How does a small protein get a grip on a surface that mixes strand backbone, greasy side chains and charge? Backbone groups need hydrogen-bond partners, nonpolar groups need a close fit, and charges are costly to bury unpaired. The target here, an NAD-dependent epimerase/dehydratase domain-containing protein from flowering plants (Mesangiospermae), presents all three.

Target sequence: MSKVCVTGAAGYIASWLVKKLLERGCTVHGTLRNLGDEKKAGLLRGLPGAAERLVLFEADIYDAASFEPAIQGCEFVFLVATPLQHNSGSSKVTTH

Starting minibinder, 85 residues: QKKKKLFVIQVMMPKKNRSEKELLRLMRRLRKVLENVSSELDEDVSESYYEEDEDTGYYILVFFVYAEDGEEAIDKILDELLKLQ

Here is the predicted structure of the unmutated complex.
Amino acid sequence: MSKVCVTGAAGYIASWLVKKLLERGCTVHGTLRNLGDEKKAGLLRGLPGAAERLVLFEADIYDAASFEPAIQGCEFVFLVATPLQHNSGSSKVTTH
Amino acid sequence: QKKKKLFVIQVMMPKKNRSEKELLRLMRRLRKVLENVSSELDEDVSESYYEEDEDTGYYILVFFVYAEDGEEAIDKILDELLKLQ
């Protein structure tokens, strides 16, 4: 069974990806900035298959180490960003 | 109104269970599939590249997709990734 991590899981596109992964039988590690956000967490936990295969983690994009628990054991990690008009930086991409 | 945006999709995958040859085949297939999603590609999107993180043992695949939304592009990427087992 594939285990997949999706960062920012409550985001517009990311939540669709979580739903799709659950439909395919994957175990999903989803990150949220704030697990106390009951609307976002509840929405994700209500997805079909989520009770069995979705695990939510709290992680902060400004603290890369906070993602380690969610990434552990995953075959893939999806970092699905909003459109590039956001100035979030390009430090994740390194070319020589 | 239909408005296209540039999406950046990054996928990390562990090197441990995958050869570079398998990765290059995957990248070629995904490039072809994603061209059908984009109506206008710039060189960065059509290039779609990967890099190797020596410290963490992951390949990082980066795709730039120009589309109304990223759902179709992500769906196609996911389809190809799950075929790898």

All structures and effects on binding described here come from computation, not experiment.

At the start, the binder's first strand pairs with target V77 and L79, while its second helix lies across target W16, L17, K20, L21, R24, F76 and F78. Each step applies mutations to the binder that is the best design so far.

## Step 1: The second helix

L78A/L81H replaces two leucines: binder L78 packs against target L21, R24 and F78, and L81 against target F76 and F78. The design scores far below the start and is dropped. No reliable pose emerges. Shrinking one leucine and making the other polar probably undermines a shared hydrophobic patch.

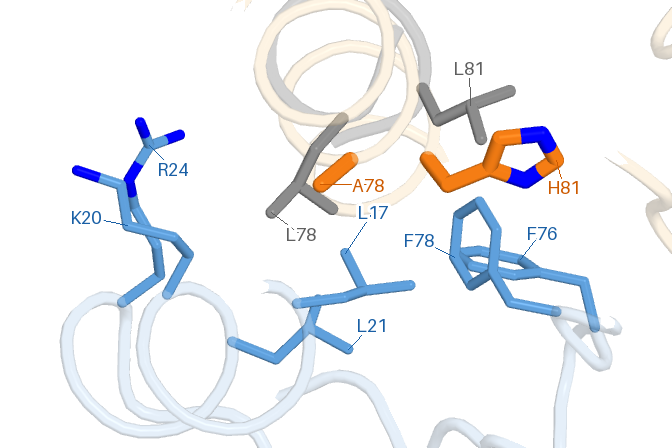
L78A/L81H near target L17, L21, F76 and F78, with old side chains gray, new ones orange and target residues blue. Each close-up shows one of several predicted models, with close polar atoms joined by dashes; only those that persist from model to model count as bonds in the text.

## Step 2: Tyrosine for aspartate

In K5R/D75Y/I77L, binder D75 starts out against target W16, with salt bridges to K20 and R24; K5 and I77 only graze the target. The ranking is about the same, so the start is retained. In a shifted pose, Y75 packs on target W16 and R24 and hydrogen-bonds to R24, perhaps compensating for the lost charge pairing.

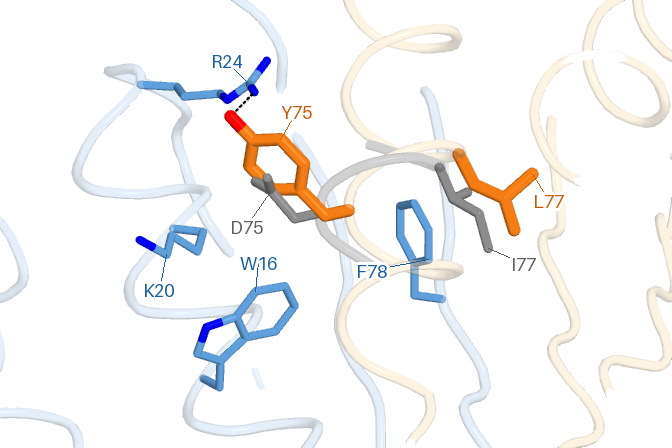
D75Y/I77L beside target W16, K20, R24 and F78.

## Step 3: Toward the C-terminus

D75A/D79P/Q85M removes both binder aspartates that pair with target R24, plus a glutamine that brushes target E75. Predicted affinity is lower, and the mutations are discarded. The model finds no convincing pose. Alanine cannot replace the polar contacts and proline tends to break helices, so either could be responsible.

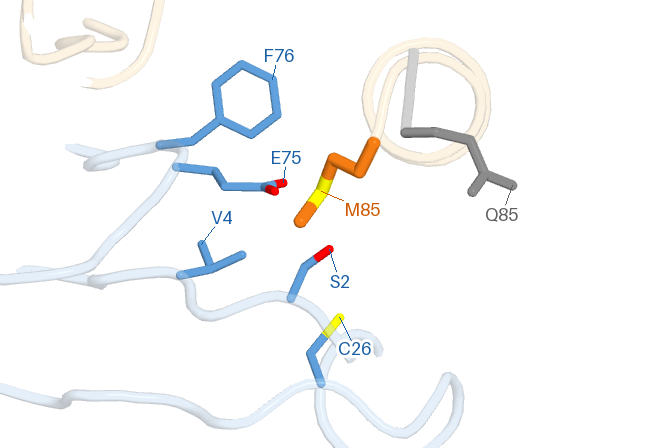
Q85M near target C26, E75 and F76.

## Step 4: Two ring side chains

F7Y/E71H alters binder F7, which rests on target I13 and P83, and E71, which rests on target W16. This design ranks better and becomes the best so far. Y7 stays against I13, while H71 both packs on W16 and hydrogen-bonds to it. A polar ring plausibly suits the indole better than glutamate does, though the two mutations are not tested separately.

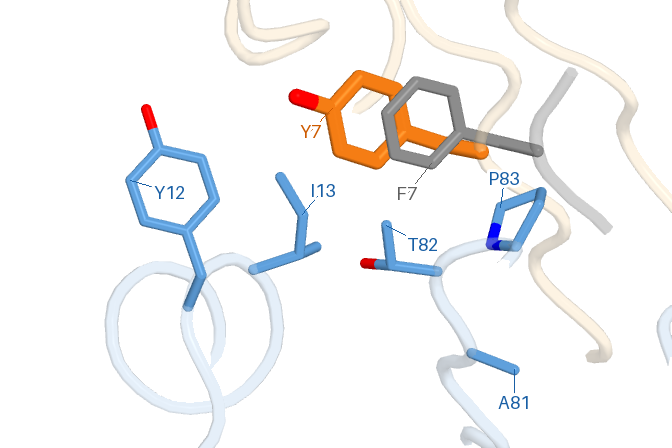
F7Y among target Y12, I13, T82 and P83.

## Step 5: Moving aromatics around

Before Y7D/R18F/F64L, binder Y7 packs on target I13, R18 skims target E75 and F76, and F64 skims target T95. By the model, the mutant is less likely to bind, and it is set aside. D7 still touches I13 and hydrogen-bonds to target T82, F18 meets target F76, and L64 has no lasting contact. A small charged group may be a poor cover for I13.

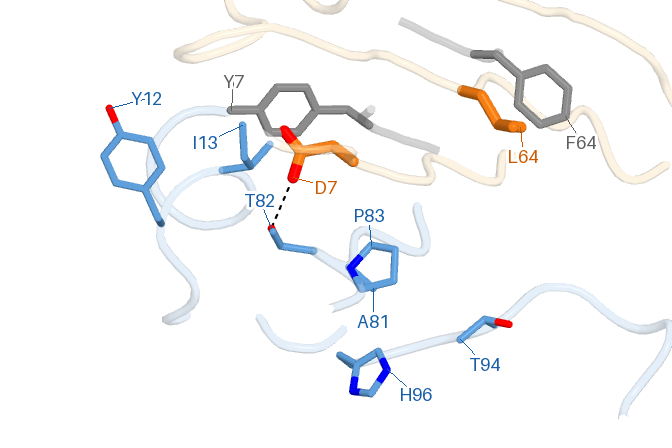
Y7D/F64L with target I13, T82, T94 and H96.

## Step 6: Strand and helix

L6P/V8I/L81A involves binder L6, barely reaching target T82; V8, backbone-paired with target A81; and L81, on target F76 and F78. The result ranks far worse and is not kept. I8 preserves the pairing and P6 meets target P83 and L84, but binder A81 no longer reaches F78. Binder H71 also loses its hydrogen bond to target W16. Lost hydrophobic bulk is a likely cause, and proline may strain the strand.

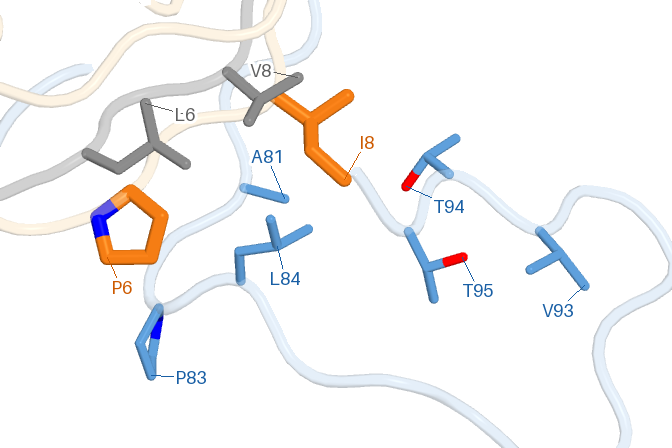
V8I/L6P near target A81, P83 and L84.

## Step 7: Revisiting 18 and 64

R18Y/F64I changes binder residues that only lightly touch the target, R18 at E75 and F76, and F64 at T95. It scores above the best design so far and takes its place. Y18 hydrogen-bonds to the backbone of target E75, using a hydroxyl that phenylalanine lacks. I64 has no steady target contact, but could contribute through the binder's own packing.

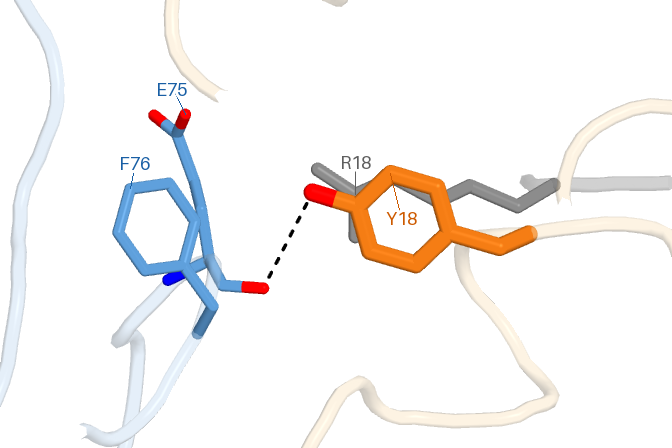
R18Y beside target E75 and F76.

## Step 8: Two valines

I74V/L81V shortens binder I74, on target W16, and L81, on target F76 and F78. Predicted affinity is far lower, so neither is adopted. The valines keep those partners, and V74 adds target L17, but binder H71 loses its hydrogen bond to W16. Valine is smaller and less comfortable in a helix, which may loosen the fit.

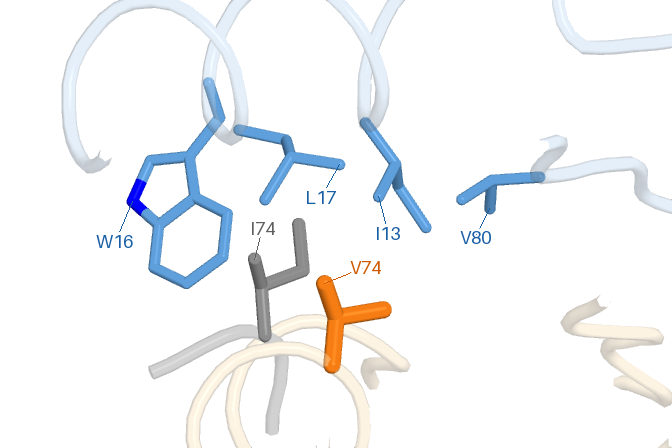
I74V near target I13, W16, L17 and V80.

## Step 9: Rearranging acids

E51Q/E52H/D75E replaces two binder glutamates with no steady target contact and lengthens D75, now paired only with target R24. The score hardly moves, and the step 7 design stays. E75 reaches target W16, K20 and R24, Q51 packs on target V93, and H52 grazes the same strand. These added contacts bring no evident net gain.

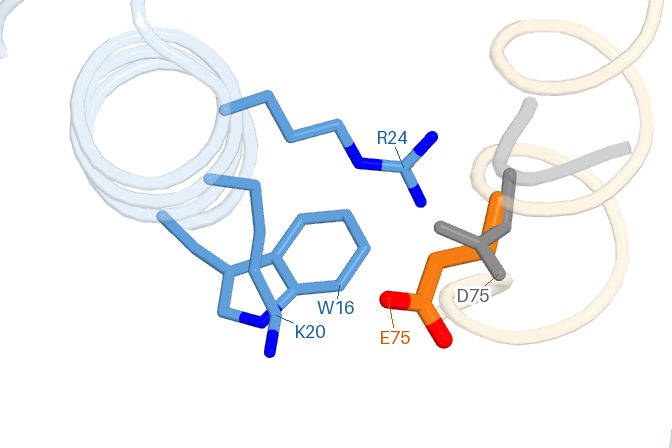
D75E facing target W16, K20 and R24.

## Step 10: Larger nonpolar groups

In L6F/I9F/E51I, binder I9 begins packed against target F78 and V80, L6 grazes target A81 through P83, and E51 has no firm partner. The mutant scores far below the best design so far and is rejected. Neither phenylalanine holds a target contact, and I51 barely meets target S91 through V93. Binder V8 loses its backbone pairing with target A81, suggesting that the rings disturb the strand.

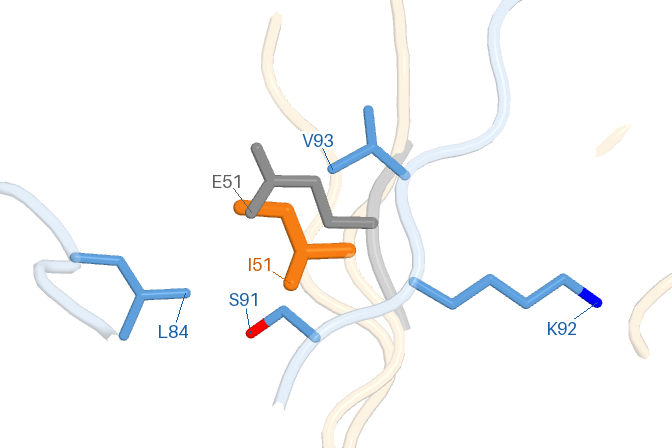
E51I near target S91, K92 and V93, with the old binder laid onto the new pose.

## Step 11: Positions 24 and 64

L24E/I64Y changes two binder residues without stable target contacts. It ranks worse and goes no further. The replacements make none either, yet the pose shifts: binder I9 leaves target F78 and V80, and V11 leaves target F76. Altered packing within the binder may be to blame.

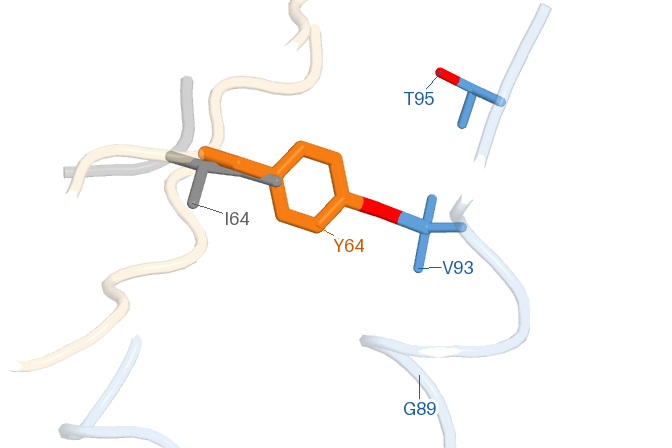
I64Y with target G89, V93 and T95.

## Step 12: First helix and loop

N36E/L41Q also concerns binder positions that do not engage the target. Predicted affinity is essentially unchanged, and the pair is not carried forward. Both new side chains stay clear of the interface, consistent with that result.

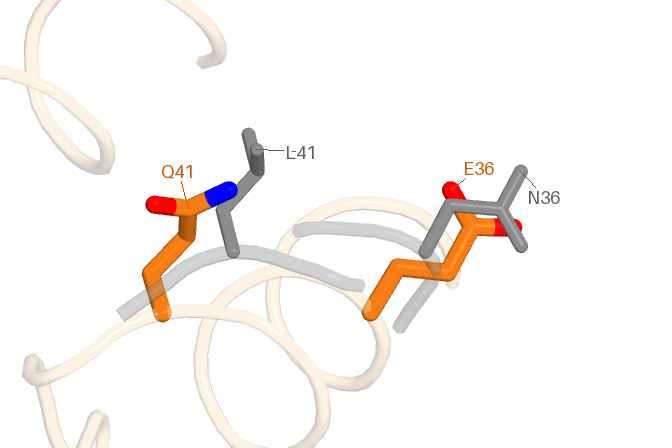
N36E/L41Q, with no target residue close enough to draw.

## Step 13: The second strand

Y49D/E51N/E52Q replaces three binder residues that lack steady target contacts. The model rates this design far less likely to bind, so it is dropped. The new residues find no partners, while binder H71 loses its hydrogen bond to target W16 and I77 leaves target F78. Local contacts do not explain the drop, although aspartate and asparagine generally make poor strand residues.

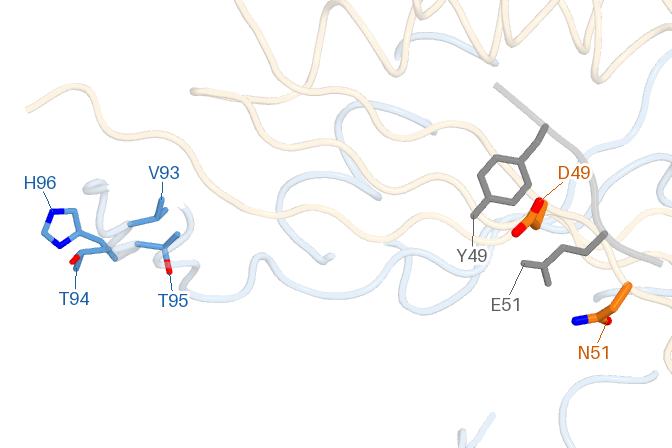
E51N/Y49D alongside target V93 through H96.

## Step 14: Methionine for leucine

E22Q/L82M combines binder E22, which has no steady target contact, with L82, which packs on target R24, C26 and F76. It ranks level with the step 7 design, which is retained. M82 keeps C26 and F76, so a flexible nonpolar chain appears to be an adequate substitute.

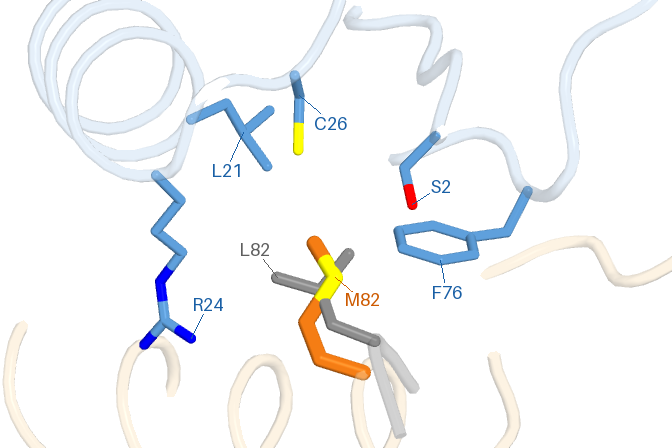
L82M among target R24, C26 and F76.

## Step 15: A combination

V62N/D75E/L82M changes binder V62, with no steady target contact; D75, paired with target R24; and L82, on target R24, C26 and F76. Predicted affinity is higher, making this the best design so far. E75 packs on target W16 and bridges K20 and R24, M82 keeps only C26, and N62 makes no lasting contact. Glutamate's reach may help, but D75E and L82M each appeared in a neutral step, so the credit cannot be assigned.

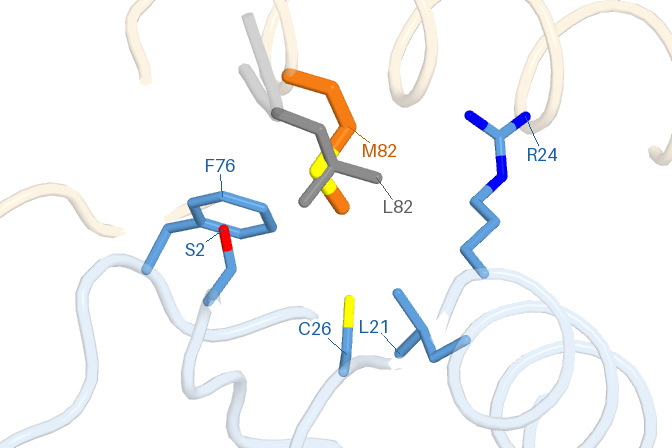
L82M with target L21, R24, C26 and F76.

## Step 16: Loop and helix

N17L/D79N/L81V alters binder N17, which lacks a steady partner; D79, salt-bridged to target R24; and L81, on target F76 and F78. The design ranks far worse and is discarded. L17 meets target E75, N79 keeps only a hydrogen bond to R24, and V81 loses F78. Binder E75 also loses its bridge to R24, and H71 its bond to target W16. Weaker charge pairing and looser packing probably both contribute.

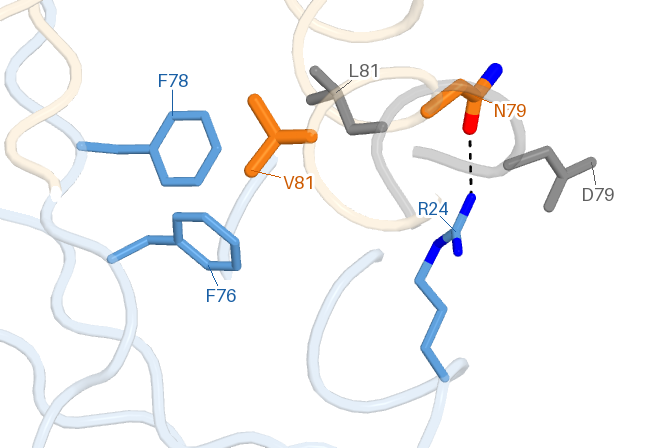
L81V/D79N near target R24, F76 and F78.

## What this target wants

The best design overall comes from step 15. It carries F7Y/R18Y/V62N/F64I/E71H/D75E/L82M and ranks far better than the start, with a confidently predicted interface.

Final sequence: QKKKKLYVIQVMMPKKNYSEKELLRLMRRLRKVLENVSSELDEDVSESYYEEDEDTGYYILNFIVYAEDGHEAIEKILDELMKLQ

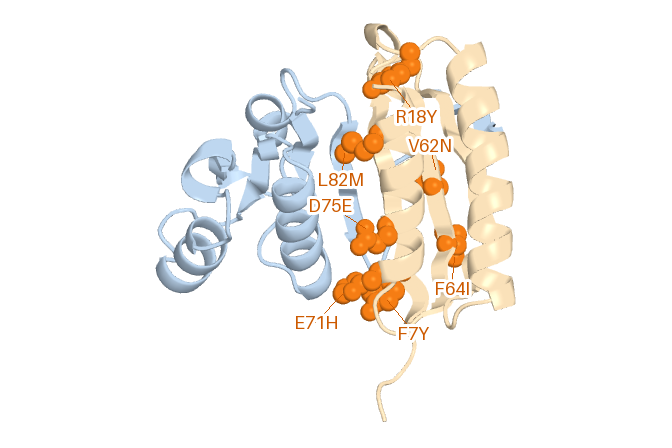
The final complex, with the target pale blue, the binder pale orange and side chains that differ from the start as orange spheres.

The predictions favor backbone pairing along two target segments: binder V8, Q10 and M12 with target A81, L79 and V77, and binder Y50, E52 and E54 with target H96, T94 and K92. Aliphatic side chains at binder 9, 11, 74, 78 and 81 cover the nonpolar surface around target W16, L21, F76 and F78. Leucine at 81 looks especially valuable: every design replacing it ranks far worse, though always with other mutations present.

Around this core, the model favors an aromatic at binder 7 against target I13, tyrosine at 18 for the backbone of target E75, and histidine at 71 for target W16. Acids at binder 75 and 79 complement target K20 and R24, although tyrosine is tolerated at 75.

The predictions argue against shrinking the helix's hydrophobic side chains, crowding the first strand with phenylalanines, and putting proline in a strand or helix. They also caution against treating binder residues with no target contact as free to change, since these may support the fold that holds the interface in place.